# A nanobody against the lipoprotein carrier LolA

A leucine in a loop of LolA, the outer membrane lipoprotein carrier protein from Flavobacteriaceae, lay where the framework and binding loops (CDRs) of a starting nanobody converged. All structures and binding effects here are model predictions, and experiments might show otherwise.

Target sequence: MKNIIQTTFSIFIFLVICNSYGQKNYKFDKIVNNTFSTKYIPNQKHTNLFNTEDDSYHMQIYYSNDSLVSRIFDTKENIVHYFYIDKADSLKLKFIKTKSLKKFVKDYKFEFSEIKENKGSKEVIFKILNNRDKRIAKYKLKIKETEKKLFSIFKLSSLETLLFTEIIPSKNFLILKAKGINTNGKFVEYKLDSIEDINLNVELPE

Starting nanobody: QVQLQESGGGLVQAGGSLRLSCAASGNTSGIFMMGWYRQAPGKEREFVAAIIGSVLKYYADSVKGRFTISRDNAKNTVYLQMNSLKPEDTAVYYCASTTSSYWGQGTQVTVSS

Backbone model:
């Protein structure tokens, strides 16, 4: 009877430990700055943090006059977490709230051309088609071939309507520039300004 | 654990320049943002500047155009270049990071007329 009780207690302890370990924890290994331009709103500066091993989430950073505000978009849990830094207090991220993220999955097809090389510049044509095979977007991409899947940096920062839609290029590359006509028929331009390694861990209070 | 050590303060005439340094040591993983605060006698500590990674820089309005924050990627060191110093810049300057829980002793900057 003592051995049965100890076995049951050990199983219960493991379950409690597993539940405590289940707090949401976001790791970021890249910080990226890009410029995004439309005809009517040129030179929009964007800052985002990524995990190159898990593209189900990313962090946006916004500057305001007196604070830094950030959002973590999590497409696995369909949520967005809000944080801020009150610069009058400290440089620590403070959690504000979590909201539900409305899931929109697009029934699109994606085409990537072969890589064309011209004087050290590598280019790919990226097309988006609807479910009737009509081309609804076309981008000329300047790329750098990479070992890691870094297309998600461009996708998550600049293809907002496709946040929940999987896009898998046939090869691994980083987008340095993109120019094209988006799914709304508008000309857009993306330029990678900087990419750096970081090591940030954000743990939510739960 | 991360430890931050400020240096480079001193006495300087108005219009002069100083360069502050903040060396990070110990477990520096998890630092993505570093910055500077200052506290003048009888006043509350105030934000001066911050750097995210090595590129993104943010300044208080009172120092914008006169102060420059930078980071040496090889040495885990953040600098504050202070030009065109004014008597109102007189304060103890403190380094801060995303992982720092404590204020250190800081480094004194005194700007004379």
């Amino acid at each position: 009877m003592k051995n049965i009780i100890q076995t049951t207690f050990s199983i219960f302890i493991f379950l409690v430990i597993c539940n405590s370990y289940g707090q949401k924890n976001y790791k970021f290994d890249k910080i990226v700055n890009n410029t995004f331009s439309t005809k009517y709103i040129p030179n929009q500066k964007h800052t985002n943090l990524f995990n190159t091993e898990d593209d189900s989430y990313h962090m946006q950073i916004y500057y305001s006059n007196d604070s830094l505000v950030s959002r973590i978009f999590d497409t696995k849990e369909n949520i967005v977490h809000y944080f801020y830094i009150d610069k009058a207090d400290s440089l620590k991220l403070k959690f504000i709230k979590t909201k539900s993220l409305k899931k929109f999955v697009k029934d699109y097809k994606f085409e990537f051309s072969e890589i064309k090389e011209n004087k050290g510049s590598k280019e790919v044509i990226f097309k988006i088609l609807n479910n009737r095979d009509k081309r609804i977007a076309k981008y000329k991409l300047k790329i750098k071939e990479t070992e890691k899947k870094l297309f998600s940096i461009f996708k998550l920062s600049s293809l907002e309507t496709l946040l929940f839609t999987e896009i898998i290029p046939s090869k691994n590359f980083l987008i340095l520039k993109a120019k094209g006509i988006n799914t709304n028929g508008k000309f857009v331009e993306y330029k990678l300004d900087s990419i750096e390694d970081i090591n940030l861990n954000v743990e939510l209070p739960e | 654990q991360v430890q931050l050590q400020e240096s480079g303060g001193g006495l300087v005439q108005a219009g002069g320049s100083l360069r502050l340094s903040c060396a990070a040591s110990g477990n520096t993983s998890g630092i993505f943002m570093m910055g500077w605060y200052r506290q003048a006698p009888g006043k509350e500590r105030e934000f001066v500047a911050a750097i995210i990674g090595s590129v993104l820089k943010y300044y208080a309005d009172s120092v914008k155009g006169r102060f420059t924050i930078s980071r040496d990627n090889a040495k885990n060191t953040v600098y504050l270049q202070m030009n065109s110093l004014k008597p109102e810049d007189t304060a103890v300057y403190y380094c801060a990071s995303t992982t720092s829980s404590y204020w250190g002793q800081g480094t004194q900057v005194t700007v004379s007329s």

Residues are numbered sequentially along each chain, without an antibody scheme. That leucine, target Leu91, touched binder Met33, Tyr37 and Ala96. Each mutant was made from the running best, initially the starting nanobody, and compared with it.

## CDR2 and the target strands

The predicted effect of Ser54→Tyr, in CDR2, was strongly detrimental to affinity. Serine had hydrogen-bonded to target Glu196 through both backbone and side chain, whereas tyrosine merely rested against it. A short hydroxyl side chain probably suited this carboxylate better than a long ring.

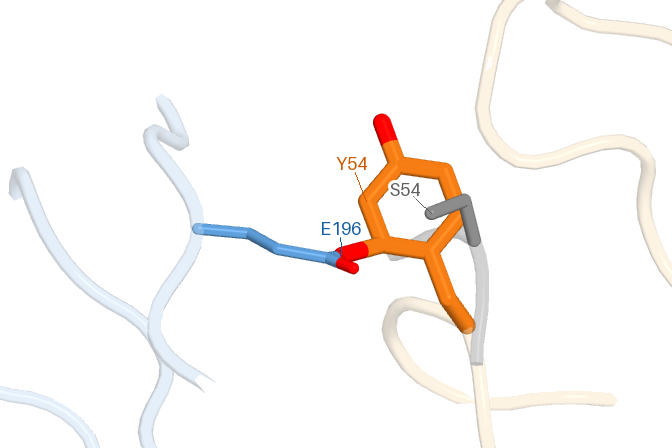
Ser54→Tyr beside target Glu196, with the old side chain gray, the new one orange and target residues blue. These views use one predicted model apiece and draw its polar contacts as dashes; the text goes by what most predictions agree on, which may be fewer bonds.

Introducing Leu56→Phe, also in CDR2, brought a decline in predicted binding. Leucine had touched target Asn33 and Thr47, while the ring lay against Tyr63 and Leu68. These partners seem suitable for phenylalanine, so the contacts did not explain the loss.

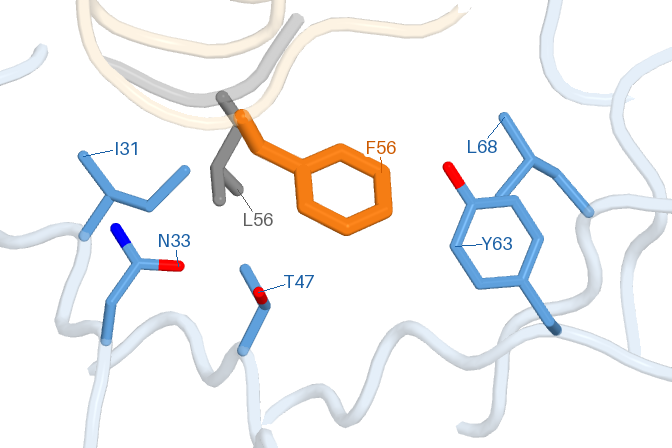
Leu56→Phe with target Asn33, Thr47, Tyr63 and Leu68.

When Tyr58→Phe was introduced into CDR2, predicted binding improved. The ring kept its contact with target Lys87 and added Tyr63. Without its hydroxyl, it may have settled more easily against that aromatic neighbor. This mutant became the running best.

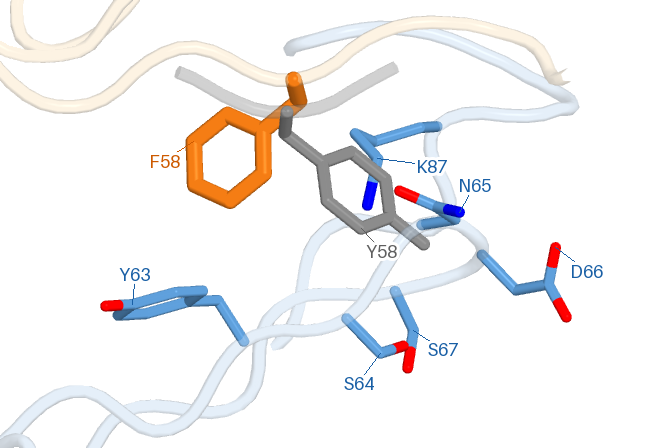
Tyr58→Phe near target Tyr63 and Lys87.

Following Gly53→His in CDR2, the binder was predicted to bind far less tightly. Glycine had only grazed target Glu196. Histidine reached Ile31 and Ile198 and hydrogen-bonded to Glu196 and the Asp197 backbone. However, binder Ser54 lost its backbone bond to Glu196, and Tyr37 its bond to target Ser90, suggesting that the added bulk disturbed existing interactions.

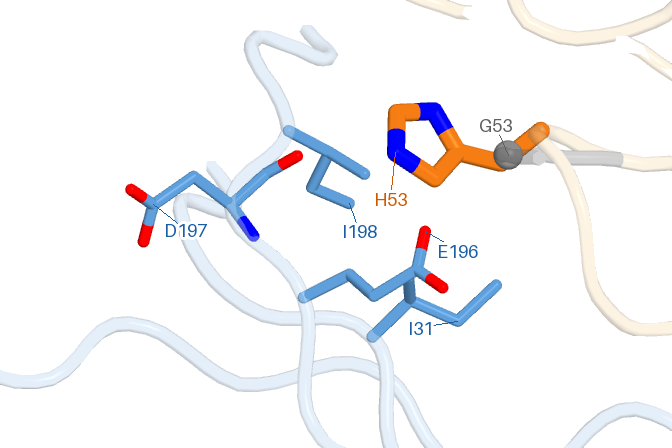
Gly53→His among target Ile31, Glu196, Asp197 and Ile198.

## Around the target's Leu91 loop

The computed effect of Gly35→Arg in CDR1 with Leu56→Val in CDR2 was strongly detrimental. Glycine had just brushed target Leu91; arginine lay against it and hydrogen-bonded to the backbones of Asp86 and Ser90. Valine retained leucine's contact with target Thr47. The binder shifted and its Tyr37 lost hold of Ser90, perhaps through crowding by arginine, although neither replacement was tested alone.

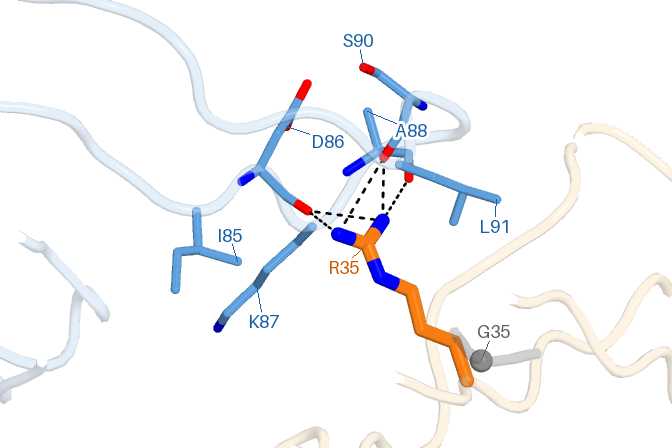
Gly35→Arg beside target Asp86, Ser90 and Leu91.

Introducing Gly35→Asp with Ala50→Glu, in CDR1 and CDR2, gave a steep decline in predicted binding. The mutant could not be placed reliably on the target. Both original residues had faced target Leu91, where carboxylates would plausibly lose water without finding polar partners.

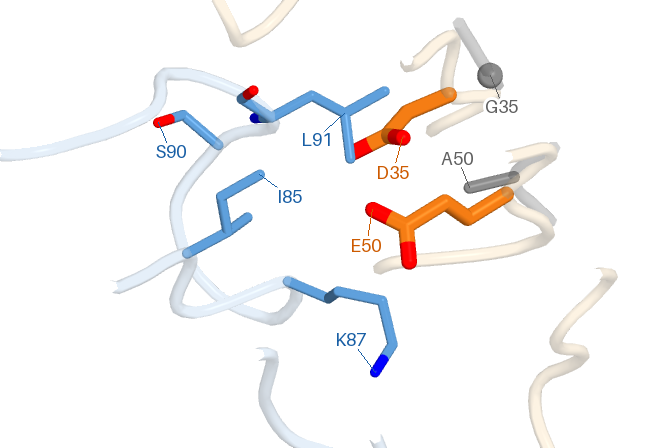
Gly35→Asp and Ala50→Glu near target Leu91, with the mutant laid onto the earlier design's pose.

## CDR1 and the hydrophobic patch

When Phe32→Gly in CDR1 and Ser54→Asp in CDR2 were introduced together, predicted binding fell sharply, again with no dependable binding arrangement. Phenylalanine had covered target Leu49, Ile61 and Leu200, which glycine has no side chain to do. Aspartate would also bring negative charge beside target Glu196. Either could have been responsible.

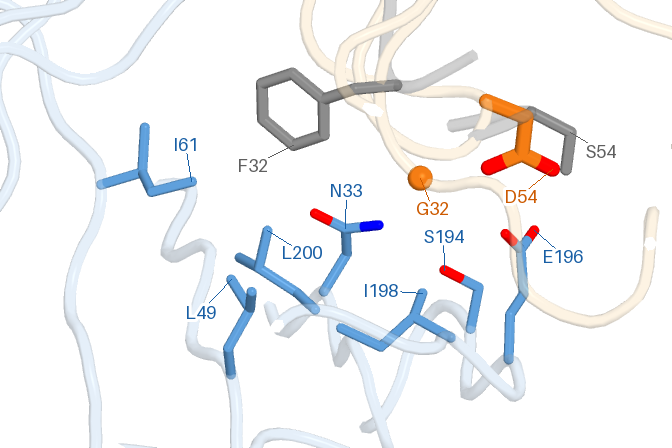
Phe32→Gly and Ser54→Asp with target Leu49, Ile61, Glu196 and Leu200.

Following Phe32→Val with Ser97→Thr in CDR3, the binder was predicted to bind less tightly. Valine touched target Ile198 and Leu200 but no longer Leu49 or Ile61, so it may have been too short. Threonine, like serine, only skimmed target Leu91, and neighboring binder Ala96 lost its contact there.

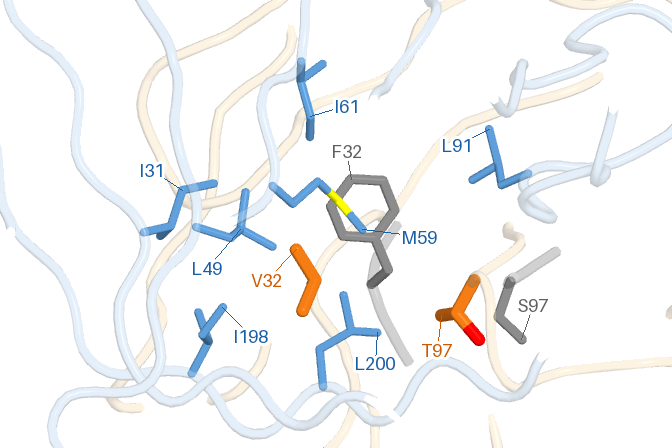
Phe32→Val and Ser97→Thr with target Leu49, Ile61, Leu91, Ile198 and Leu200.

The predicted effect of Phe32→Tyr alone was strongly detrimental. The ring kept target Leu200 but exchanged Leu49 and Ile61 for Leu93. This hydrocarbon patch probably accommodated a hydroxyl poorly.

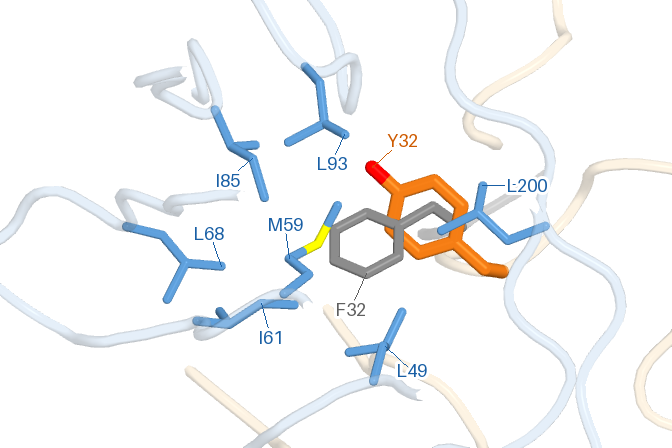
Phe32→Tyr among target Leu49, Ile61, Leu93 and Leu200.

Introducing Phe32→Leu with Ser101→Pro in CDR3 gave an improvement in predicted binding. Leucine preserved nonpolar contact with target Ile61 and Leu200. Proline gave up serine's faint contact with target Lys92, but binder Tyr102 now met Lys92 and Trp103 met Ser90. Proline may have favored a useful loop shape, though the credit could not be divided. Both replacements entered the running best.

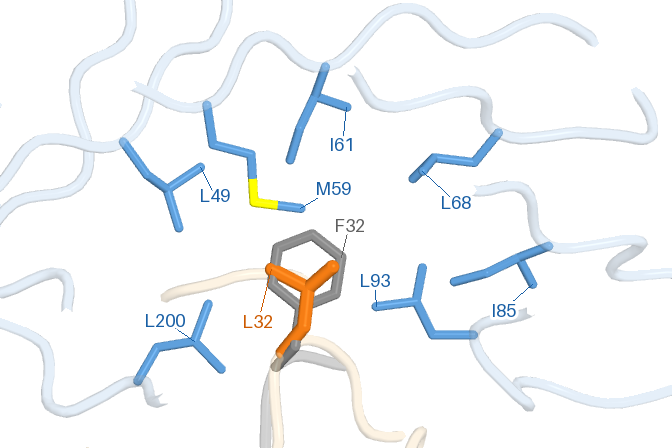
Phe32→Leu among target Leu49, Ile61 and Leu200.

## Across the three binding loops

When Ser97→Tyr and Tyr102→Glu were introduced into CDR3, predicted binding dropped steeply. Tyr97 came only marginally against target Leu91, much as serine had. Glu102 lost the ring's contact with target Lys92 and formed no lasting salt bridge, while binder Trp103 left Ser90. Opposite charge alone apparently did not secure a partner.

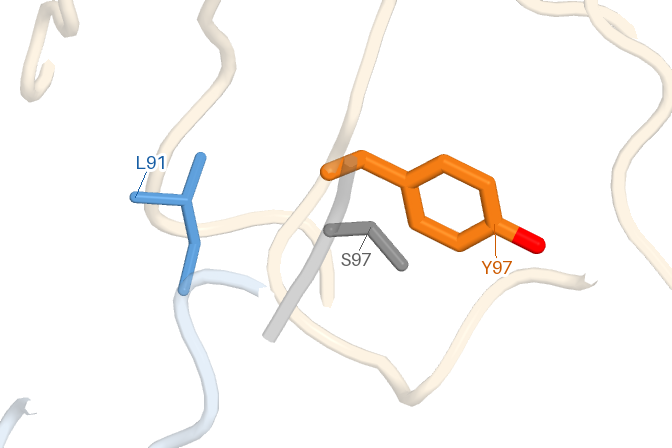
Ser97→Tyr beside target Leu91.

Following Ile52→Glu with the reversion Phe58→Tyr, both in CDR2, the binder was expected to bind far less tightly. Isoleucine had loosely bordered target Ile31, Ile61 and Leu68; glutamate pressed against Ile31, a poor partner for a charge. Tyr58 kept target Tyr63 and Lys87, but its hydroxyl had already proved unfavorable in the predictions, so both replacements may have contributed.

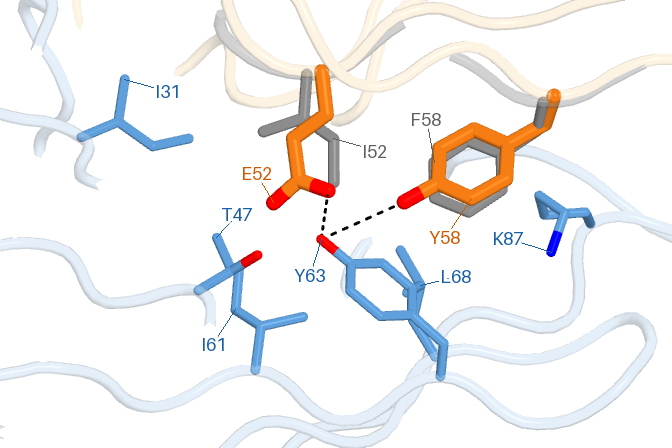
Ile52→Glu and Phe58→Tyr with target Ile31, Ile61, Tyr63, Leu68 and Lys87.

The computed effect of Leu32→Asp in CDR1 was strongly detrimental. Contacts with target Ile61 and Leu200 vanished, leaving a glancing touch on Asn199. Aspartate resembles leucine in shape, so its charge was the likely problem.

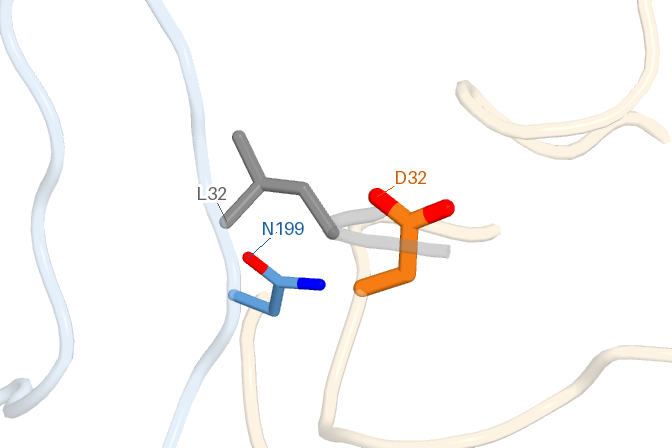
Leu32→Asp near target Asn199, with the old binder laid onto the new pose.

Introducing Gly30→Trp in CDR1 with Phe58→Gln in CDR2 brought a decline in predicted binding. Glycine had grazed target Leu200 and Asn201, whereas tryptophan reached Ile31, Glu196 and Ile198. Glutamine kept target Lys87 but lost Tyr63. The binder moved, and its Tyr102 and Trp103 lost their contacts, which may have outweighed the new ones.

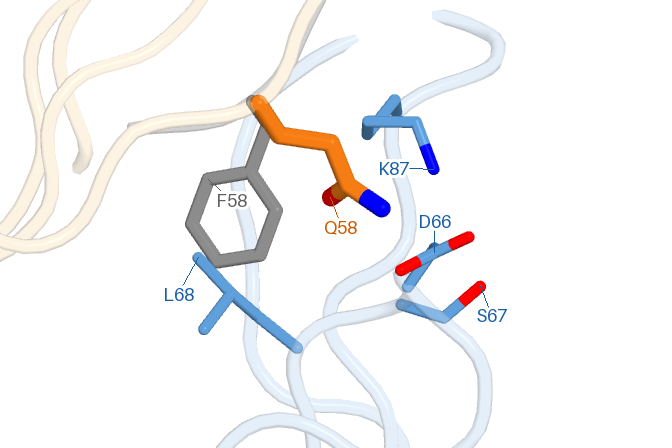
Phe58→Gln near target Leu68 and Lys87, with the old binder laid onto the new pose.

When Gly30→Tyr in CDR1 and Ala96→Leu in CDR3 were introduced, predicted binding fell sharply. Tyr30 lay along target Asp197, Ile198 and Asn199, forming a backbone hydrogen bond with the last. Leu96 touched target Ser90 instead of Leu91. The binder was repositioned, and its Tyr37 and Ala50 also lost Leu91, suggesting that the extra bulk prevented a close fit.

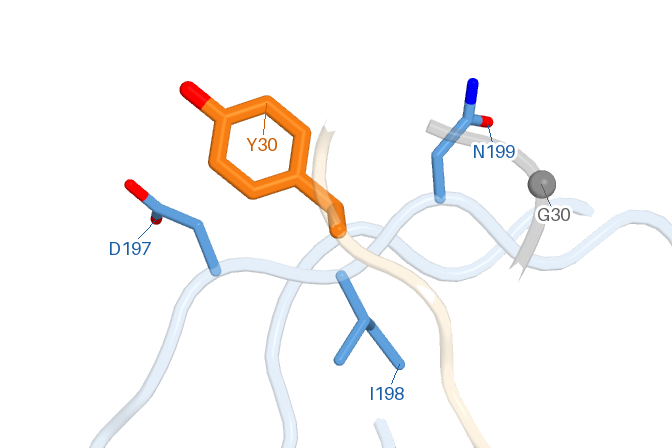
Gly30→Tyr along target Asp197, Ile198 and Asn199, with the old binder laid onto the new pose.

Following Gly53→Leu in CDR2, the binder was predicted to bind far less tightly. Leucine gained hydrophobic contacts with target Ile31, Leu49 and Ile198, but framework Tyr37 lost target Ser90 and framework Phe47 lost Lys87. As with histidine here, filling the space seemed to unseat distant interactions.

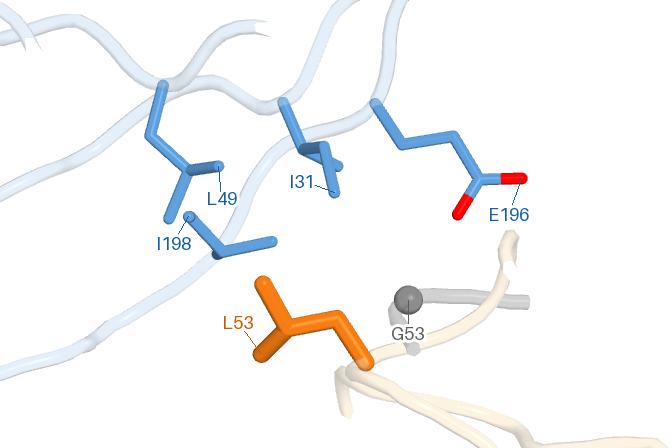
Gly53→Leu among target Ile31, Leu49, Glu196 and Ile198.

The predicted effect of Ser97→His in CDR3 was strongly detrimental. Histidine, like serine, scarcely reached target Leu91, while binder Tyr102 lost target Lys92 and binder Leu56 lost Tyr63. The local contacts did not explain so large a change; an altered loop shape was one possibility.

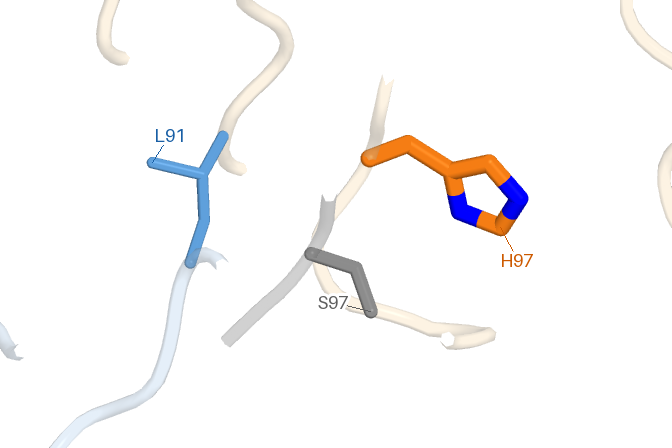
Ser97→His beside target Leu91.

Introducing Thr28→Ala with Gly30→Asp, both in CDR1, gave an improvement in predicted binding. Alanine gave up threonine's slight contact with target Asn199. Asp30, in place of a barely engaged glycine, lay against Asn199 and hydrogen-bonded to its backbone through both its own backbone and its side chain. A short polar residue plausibly suited this edge, although neither replacement was isolated. Both were kept.

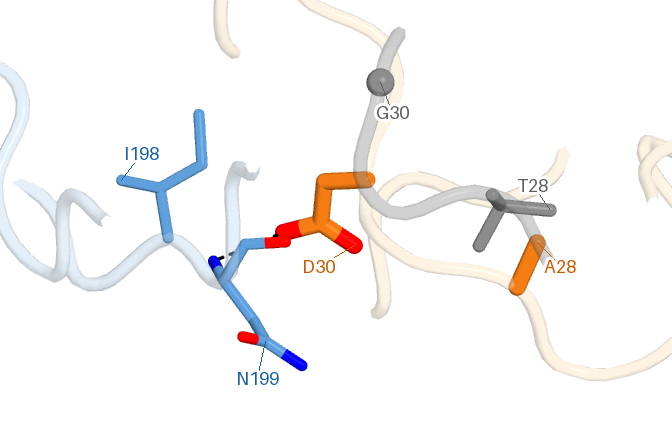
Thr28→Ala and Gly30→Asp near target Ile198 and Asn199, with the old binder laid onto the new pose.

## What the target wants from a binder

That mutant was the overall best, carrying Thr28→Ala, Gly30→Asp, Phe32→Leu, Tyr58→Phe and Ser101→Pro. Its interface was modelled with confidence, and its predicted binding was far better than at the start.

Final nanobody: QVQLQESGGGLVQAGGSLRLSCAASGNASDILMMGWYRQAPGKEREFVAAIIGSVLKFYADSVKGRFTISRDNAKNTVYLQMNSLKPEDTAVYYCASTTSPYWGQGTQVTVSS

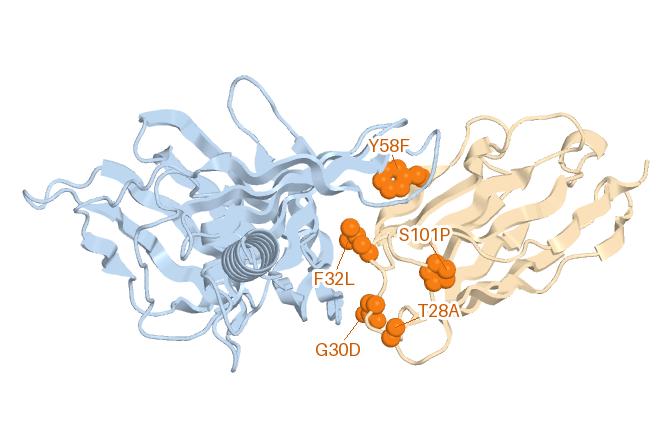
The final complex, with the target pale blue, the binder pale orange and the side chains that differ from the start as orange spheres.

The predictions favored a nonpolar side chain, leucine or phenylalanine, at binder position 32 against target Leu49, Ile61 and Leu200. Beside target Tyr63, they favored Leu56 and a hydroxyl-free Phe58. Polar anchoring came from binder Ser54 at target Glu196, which also formed a salt bridge with framework Lys75, and from Asp30 at the target's Asn199 backbone.

Target Leu91 was enclosed by binder Met33, Tyr37, Ala50, Ala96 and Thr98. Tyr37 also hydrogen-bonded to the backbone of that loop, and Tyr102 and Trp103 rested on it. The favored designs kept binder positions 35, 50, 53, 96 and 97 small, though only at 53 and 97 was enlargement tested alone.

The predictions argued against charges facing hydrophobic surfaces, a hydroxyl on the ring at 32 or 58, and bulk that gained local contacts while loosening the hold on the Leu91 loop.